Scientist: How does a binder cover a patch of exposed leucines and aromatic rings when acids and arginines sit among them? That is the problem at this site on the hydrogenase maturation protease from Rhodothermus.

The target sequence is: MKMVIGLGHPLRGDDAAGLEVAALLQSQKPKGVQVLRATDPFRLLAWWEGAEMVIVCDAVCSGAAVGTLHRLDIETTPLPSTWRSVSSHGIGLADVITLAQQLGRMPRRLILYGIEGACFDPGAPLSPAVAEVLPQAAQAILQELPHA

The starting 76-residue minibinder is: MTLAERIKARVRRGYRRSRRQGYSPQTLLLLRLLDRFADFLERYLEGGDDEDAEAPARDRPAFERVDRQMERILRQ

Predicted structure:
């Protein structure tokens, strides 16, 4: 099973970016791919057991230009300490990954996509610069998925 | 006893054993992560805040499997 998981919060500005990418992917009805959304990363432990590939999309604030698309393949790159401090879900996602590693419950492949956001205030709308790159993010994720 | 309560009880027992016998840094990390996992489960399985009221029930079997794996690992 292959899956894409959008992480985020719909009411905190650009923290909705991962959720919106997931919505775009879902609307394309990709074959052989399950598209999921969550706010709490611990839900991923229920979903990714035995998965062939998991792609997680989340918002980050790393100091890069707004709308920058980051890609990490966890098999070849350890989760950098900057990810833990720049994503609103970074601590929780890092905890989930660590727990899954210790339990032997990691998917065969885990790829993280980060979308650089500008504003994460409660009630804020999605930034225009972030909104403009969501189709590009969805397309990049689709290219990770053979036969999608 | 809820799944979250069972996991918290196991974490408490793990810390008590650690005080007597000493655990590796890896085991202490696992106990901390399991405590946070139990806090999540309490909110998710018992709190009822999800728009999809059936999602907790669908996910529960997988979380039960995680609990059993934890027990095996902590027992060594």
């Amino acid at each position: 099973m292959k899956m894409v998981i959008g992480l985020g919060h719909p009411l905190r500005g650009d923290d909705a970016a991962g959720l919106e990418v997931a919505a775009l992917l879902q609307s394309q009805k990709p074959k052989g791919v399950q598209v999921l959304r969550a706010t709490d990363p611990f839900r991923l432990l229920a979903w990714w057991e035995g998965a062939e590939m998991v792609i997680v999309c989340d918002a980050v604030c790393s100091g890069a230009a707004v709308g920058t698309l980051h890609r990490l393949d966890i098999e070849t790159t350890p989760l950098p300490s900057t990810w833990r401090s720049v994503s609103s879900h970074g601590i929780g996602l890092a905890d989930v990954i660590t727990l899954a590693q210790q339990l032997g419950r990691m998917p065969r492949r885990l790829i993280l996509y980060g979308i650089e956001g500008a504003c994460f205030d409660p009630g804020a709308p999605l930034s225009p610069a972030v909104a403009e790159v969501l189709p590009q993010a969805a397309q990049a994720i689709l290219q990770e998925l053979p036969h999608a | 006893m809820t799944l979250a309560e069972r996991i918290k009880a196991r974490v408490r027992r793990g810390y008590r054993r650690s005080r007597r016998q000493g655990y590796s840094p890896q085991t202490l990390l696992l106990l901390r992560l399991l405590d946070r996992f139990a806090d999540f489960l309490e909110r998710y399985l018992e709190g009822g805040d999800d728009e999809d009221a059936e999602a907790p029930a669908r996910d529960r079997p997988a979380f039960e499997r995680v609990d059993r794996q934890m027990e095996r690992i902590l027992r060594q």

Colleague: Every structure here is modeled, and every verdict on binding is a prediction from those models rather than a measurement. The binder starts with its second helix against the target's Phe42, Leu99 and their neighbors, and its third against Ala46, Leu103 and Arg105. Each round alters the current lead, the best design so far, and is judged against it.

Scientist: Take D59G, in the third helix. Asp59 forms a salt bridge with target Arg43, hydrogen-bonds to Trp47 and rests against Ala46. What happens?

Colleague: Predicted affinity decreases, so the starting design stays. Gly59 makes no lasting contact, the binder shifts, and its Tyr44 leaves target Arg43 for Ala46. Losing the side chain probably removes an anchor, and glycine may also loosen the helix.

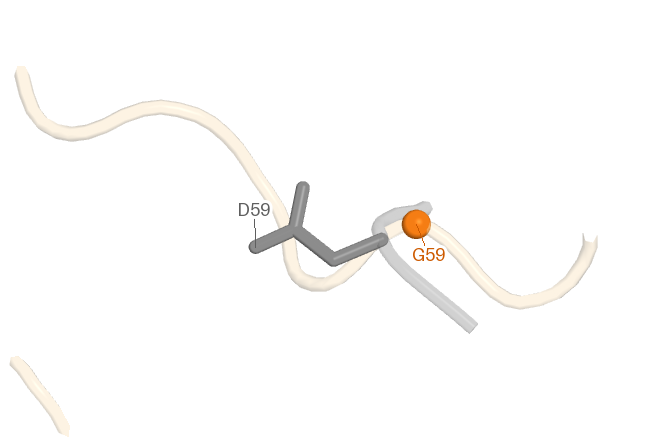
D59G with the old binder laid onto the new pose and no target residue near enough to draw; close-ups show old side chains gray, new ones orange and target residues blue. These views use one predicted model apiece and draw its polar contacts as dashes; the text counts only contacts that most of the models share.

Scientist: What about D59W with Q69A? Gln69 lies against target Leu103 and Arg105, hydrogen-bonding to the arginine and to the leucine's backbone.

Colleague: The pair is predicted to destabilize the complex and is dropped. Trp59 covers target Ala46 and Trp47 without aspartate's polar bonds, while Ala69 only grazes Leu103. This round alone cannot separate their effects.

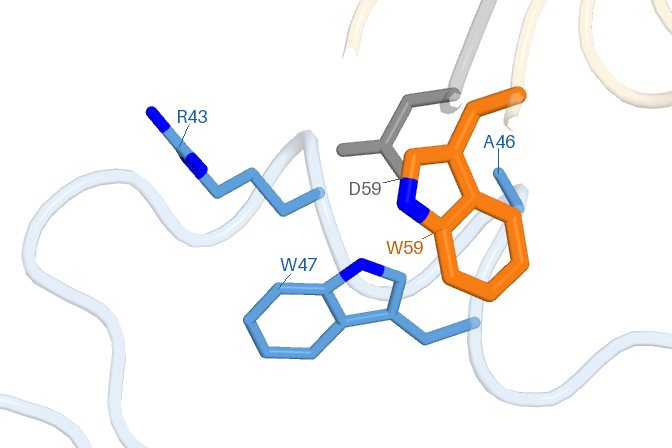
D59W beside target Arg43, Ala46 and Trp47.

Scientist: In the second helix, Leu29 just brushes target Thr98 and Gln102. How does L29H fare?

Colleague: Predicted affinity is about the same, and leucine stays. His29 skims target Thr98, suggesting a peripheral position that contributes little with either residue.

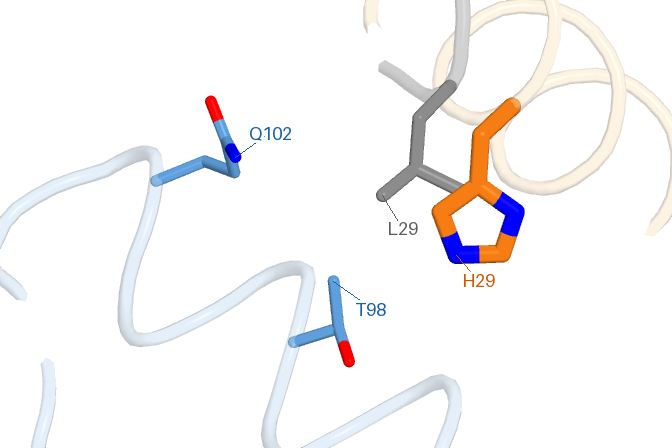
L29H near target Thr98 and Gln102.

Scientist: Met70, in the third helix, has similarly light contact with target Leu103. And M70H?

Colleague: It is expected to hurt badly and is rejected. The binder no longer has a reliable placement. A polar ring may fit poorly there, but methionine's faint contact doesn't explain so large an effect.

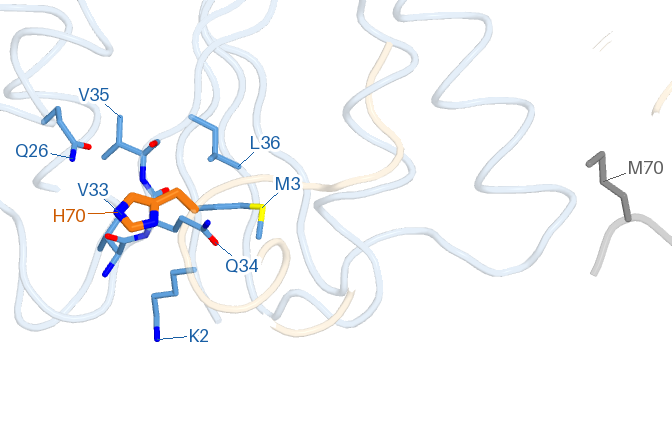
M70H laid onto the earlier pose, with target residues including Lys2, Met3, Gln26 and Val33.

Scientist: Further along that helix, Ile73 sits against target Leu103. What does I73F do?

Colleague: It leaves predicted affinity essentially unchanged and isn't kept. Phe73 only grazes target Gln102. Elsewhere, binder Arg43 meets target His89 while binder Phe37 loses target Leu99, so gains and losses may offset each other.

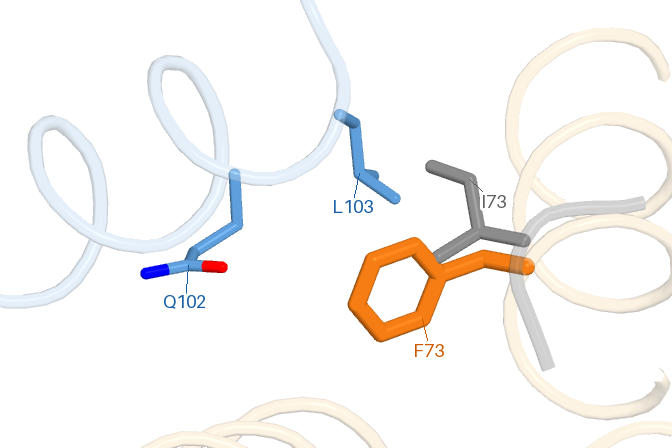
I73F with target Gln102 and Leu103.

Scientist: And Q69A alone, replacing the glutamine that bonds to target Leu103 and Arg105?

Colleague: Predicted affinity increases, and this becomes the current lead. Ala69 rests against target Arg105. Exposed hydrogen bonds compete with water and may have been worth little, while alanine favors a helix. The result also implicates Trp59 in the earlier pair's decline.

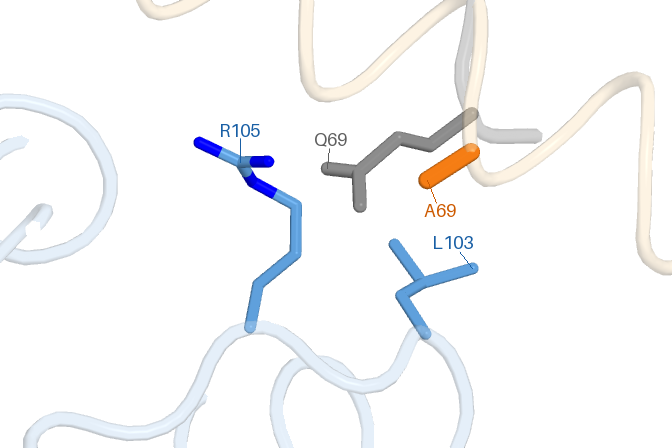
Q69A with target Leu103 and Arg105.

Scientist: The next round combines R36I and R43N in the second helix. Binder Arg36 touches target Phe42 and Ile91, and binder Arg43 pairs with target Asp40.

Colleague: Predicted affinity is much lower, so neither is retained. Ile36 still touches the same target residues, but Asn43 has no steady partner. The lost salt bridge or the shorter, branched side chain at 36 could be responsible.

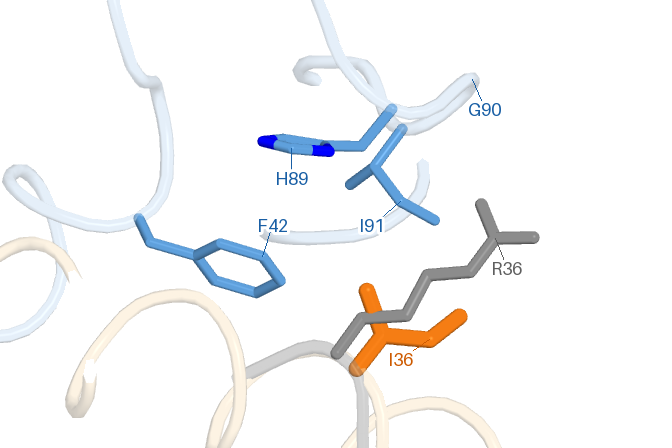
R36I among target Phe42, His89, Gly90 and Ile91.

Scientist: What of I7V? Ile7 is in the first helix and has no persistent contact with the target.

Colleague: That substitution is predicted to stabilize the complex and joins Q69A in the current lead. Val7 makes no steady contact either, and binder Phe37 loses its touch on target Leu99. The contacts don't explain the gain.

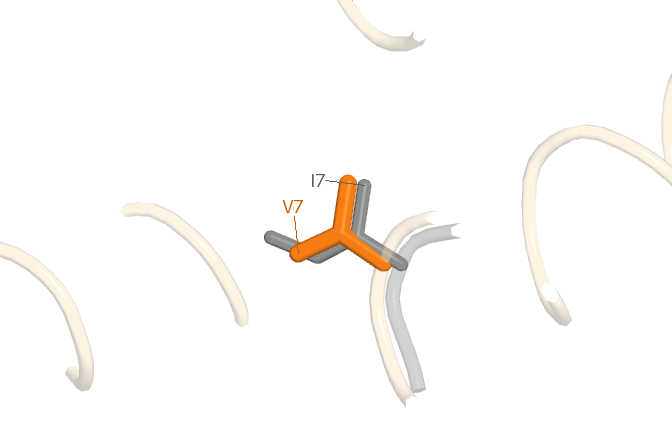
I7V, with no target residue close enough to draw.

Scientist: Tyr44, in the second helix, lies along target Arg43 and hydrogen-bonds to it. How does Y44E compare?

Colleague: Predicted affinity is lower, and tyrosine stays. Glu44 does touch that arginine and form a salt bridge, though binder Arg43 loses a hydrogen bond to target His89. Perhaps a ring against the arginine is worth more than a charge that must shed water to pair.

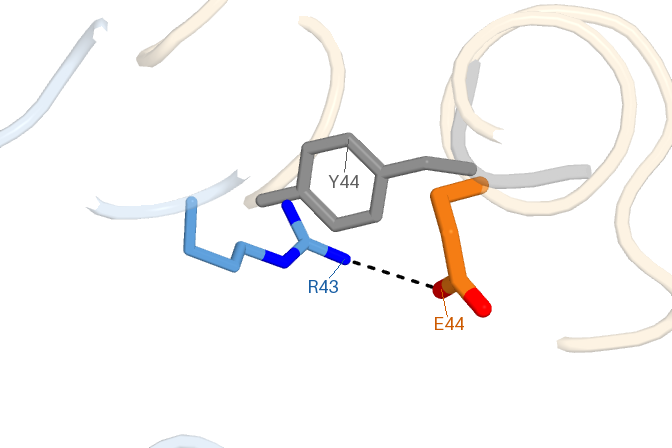
Y44E beside target Arg43.

Scientist: Now F40R with F63D. Binder Phe40 covers target Asp40, Phe42 and Arg43, and Phe63, on the third helix, meets target Ala46.

Colleague: Together they are predicted to destabilize the complex severely and are discarded. No dependable bound arrangement emerges. Exchanging both rings for charges probably strips away nonpolar packing, though the blame can't be divided.

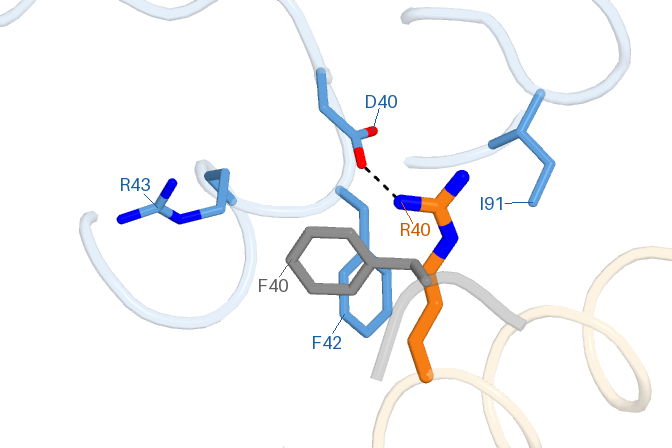
F40R with target Asp40, Phe42, Arg43 and Ile91.

Scientist: And L33Y with D59F? Leu33, in the second helix, nestles among target Asp95, Thr98 and Leu99. In the current lead, Asp59 touches only target Ala46.

Colleague: Predicted affinity decreases sharply, and the current lead stands. The binder's position becomes uncertain. Tyrosine may be too bulky for leucine's niche, but Phe59 could contribute.

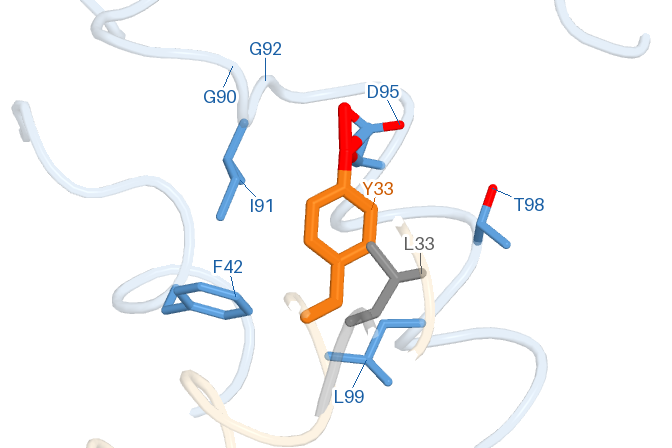
L33Y amid target residues including Phe42, Ile91, Asp95, Thr98 and Leu99.

Scientist: How about D59E with M70A, changing that aspartate on target Ala46 and the methionine brushing target Leu103?

Colleague: Predicted affinity is higher, and both enter the current lead. Glu59 forms a salt bridge with target Arg43, lies against Ala46 and Trp47, and hydrogen-bonds to Trp47. Ala70 still only brushes target Leu103, which binder Leu30 now reaches. Glutamate's extra length may help, as may the room alanine frees, but neither substitution is isolated.

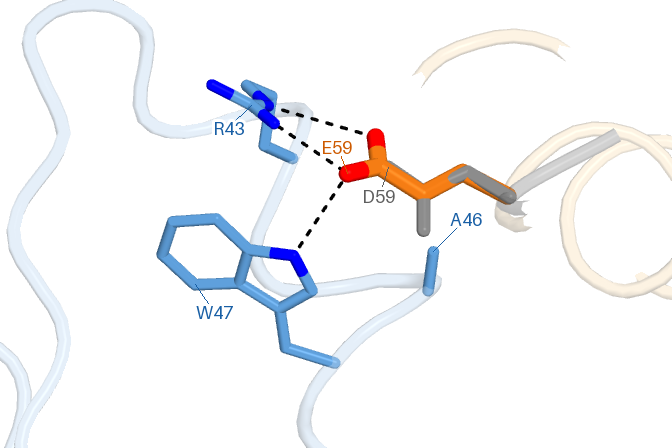
D59E with target Arg43, Ala46 and Trp47.

Scientist: Ala69 rests against target Arg105. What follows from adding a hydroxyl with A69S?

Colleague: A large decrease in predicted affinity, so alanine stays. The model finds no convincing placement. Serine's weaker helix preference or an unsatisfied hydroxyl might matter, but polarity alone is no explanation, since glutamine is accommodated in the starting design.

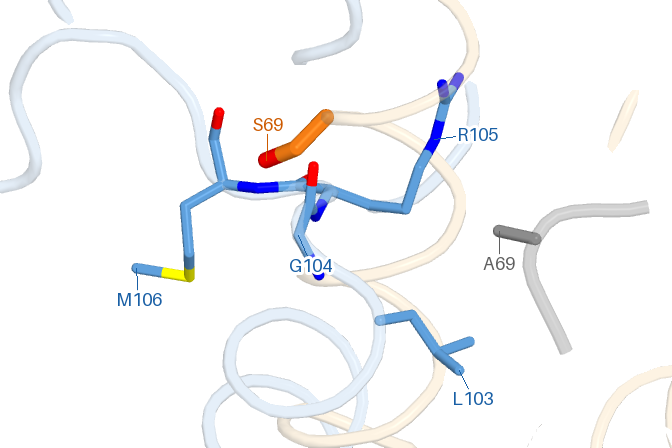
A69S laid onto the earlier pose, with target Leu103, Gly104, Arg105 and Met106.

Scientist: Binder Arg43 now pairs with target Asp40 and also touches and hydrogen-bonds to His89. What does R43L do?

Colleague: Predicted affinity holds roughly steady, and the substitution isn't adopted. Leu43 has no lasting contact, but binder Asp49 and Phe63 engage the target's Arg43, possibly compensating. The Asp40 bridge looks dispensable, which casts suspicion on R36I in the earlier pair, although asparagine need not behave like leucine.

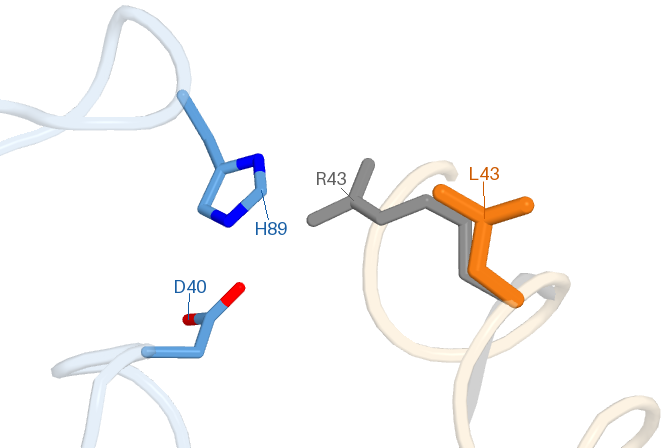
R43L near target Asp40 and His89.

Scientist: And E59Y, given glutamate's contacts with target Arg43, Ala46 and Trp47?

Colleague: It is expected neither to help nor to hurt appreciably, so Glu59 remains. Tyr59 lies against target Ala46 and Trp47, while binder Asp50 takes up a salt bridge with target Arg43. That handover may explain why this ring is tolerated when tryptophan, in an earlier background, appears costly.

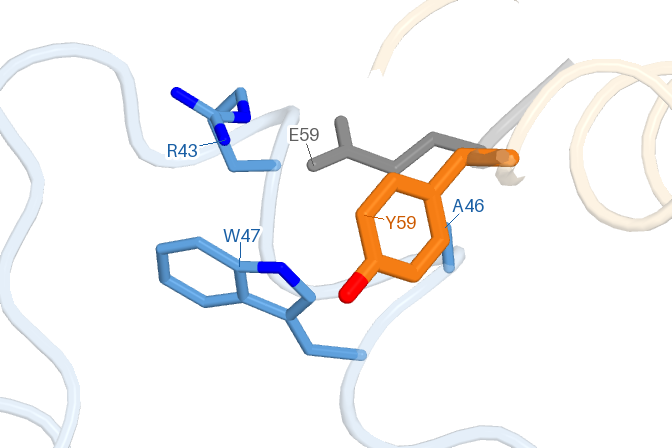
E59Y beside target Arg43, Ala46 and Trp47.

Scientist: Y44F removes the hydroxyl from the tyrosine that touches and hydrogen-bonds to target Arg43. What is the verdict?

Colleague: No real change in predicted affinity, and the current lead keeps tyrosine. Phe44 still lies along the arginine without the hydrogen bond. Taken with Y44E, this suggests that the ring is the useful part.

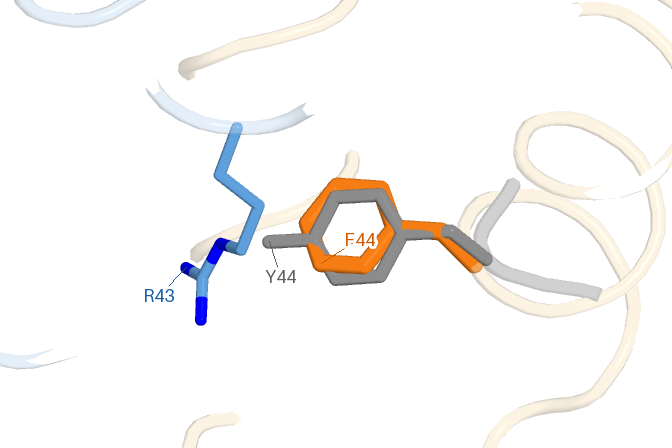
Y44F beside target Arg43.

Scientist: Back at Leu33, among target Asp95, Thr98 and Leu99, how does L33D fare?

Colleague: It is predicted to destabilize the complex greatly and is rejected. No trustworthy binding geometry remains. Aspartate would remove nonpolar contact and put a negative charge beside target Asp95, both plausible costs.

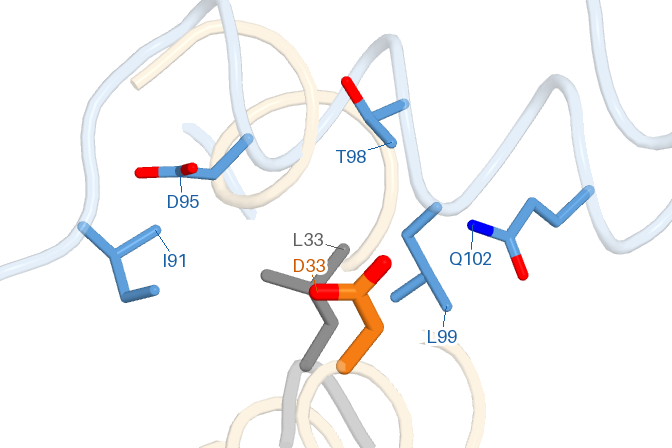
L33D laid onto the earlier pose, with target Ile91, Asp95, Thr98, Leu99 and Gln102.

Scientist: Consider R65Y with I73L, both in the third helix. Arg65 forms a salt bridge with target Glu49 but sits near the like-charged Arg105, and Ile73 touches target Leu103.

Colleague: The pair is expected to hurt and is set aside. The binder shifts, putting Tyr65 against target Leu103 and Arg105, and Leu73 against Gln102. Binder Tyr44 and Glu59 lose their polar bonds to target Arg43, though binder Asp49 gains one. Those losses and the missing Glu49 bridge may outweigh the new contacts, but neither substitution can be singled out.

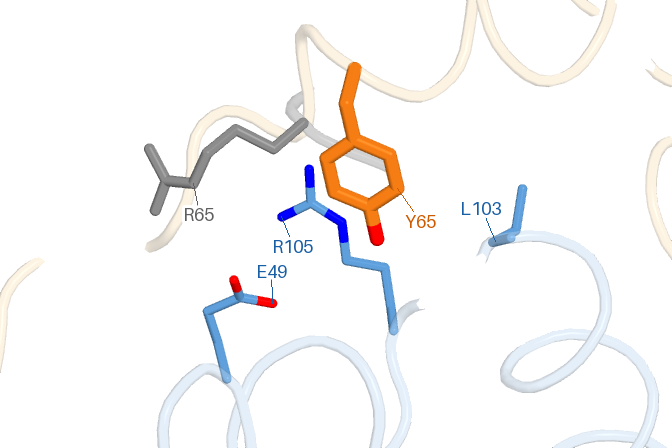
R65Y with target Glu49, Leu103 and Arg105.

Scientist: What about L34E with R43K, in the second helix? Leu34 touches target Leu99, and binder Arg43 engages target Asp40 and His89.

Colleague: Predicted affinity is far lower, and both are dropped. The binder cannot be placed with confidence. Since position 43 tolerates leucine, a charge against target Leu99 is the likelier cause, though that remains an inference.

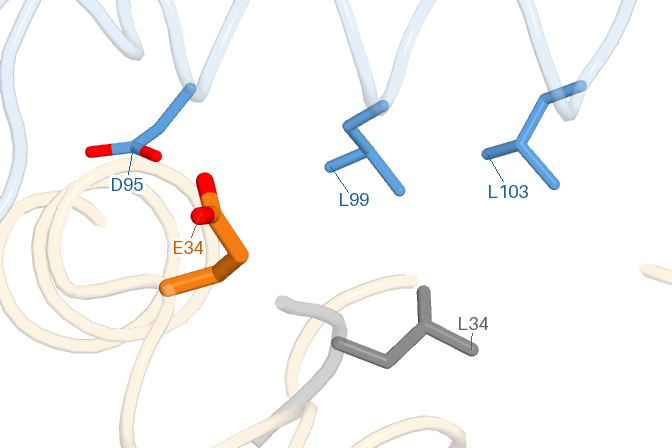
L34E laid onto the earlier pose, with target Asp95, Leu99 and Leu103.

Scientist: Which design comes out best overall?

Colleague: The one carrying I7V, D59E, Q69A and M70A. Its predicted affinity is much higher than the starting design's, and its interface is modeled with confidence.

Its sequence is: MTLAERVKARVRRGYRRSRRQGYSPQTLLLLRLLDRFADFLERYLEGGDDEDAEAPARERPAFERVDRAAERILRQ

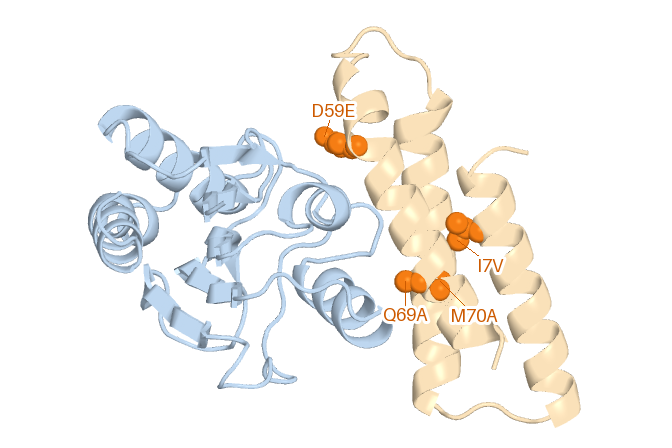
The final complex, with the target pale blue, the binder pale orange and side chains that differ from the start as orange spheres.

Scientist: So what does this target want from a binder?

Colleague: The predictions favor a nonpolar face on the second helix: Leu33 and Leu34 against target Leu99, and Phe37 and Phe40 around target Phe42. The evidence is most direct for Leu33, since Leu34 and Phe40 change only in pairs and Phe37 is never varied. They also favor an aromatic ring at 44 against target Arg43 and, less certainly, arginine at 36.

On the third helix, they favor glutamate or tyrosine at 59 reaching target Ala46 and Trp47, with a binder acid available for target Arg43. Alanine suits 69 and, alongside Glu59, position 70. Paired substitutions suggest keeping Phe63 on target Ala46 and Arg65 by target Glu49. Away from the interface, Val7 is favored for unclear reasons.

Binder positions 29, 43 and 73 each tolerate a substitution. The things to avoid are charges in place of the contacting leucines and aromatic rings, glycine and probably tryptophan at 59, serine at 69 and histidine at 70.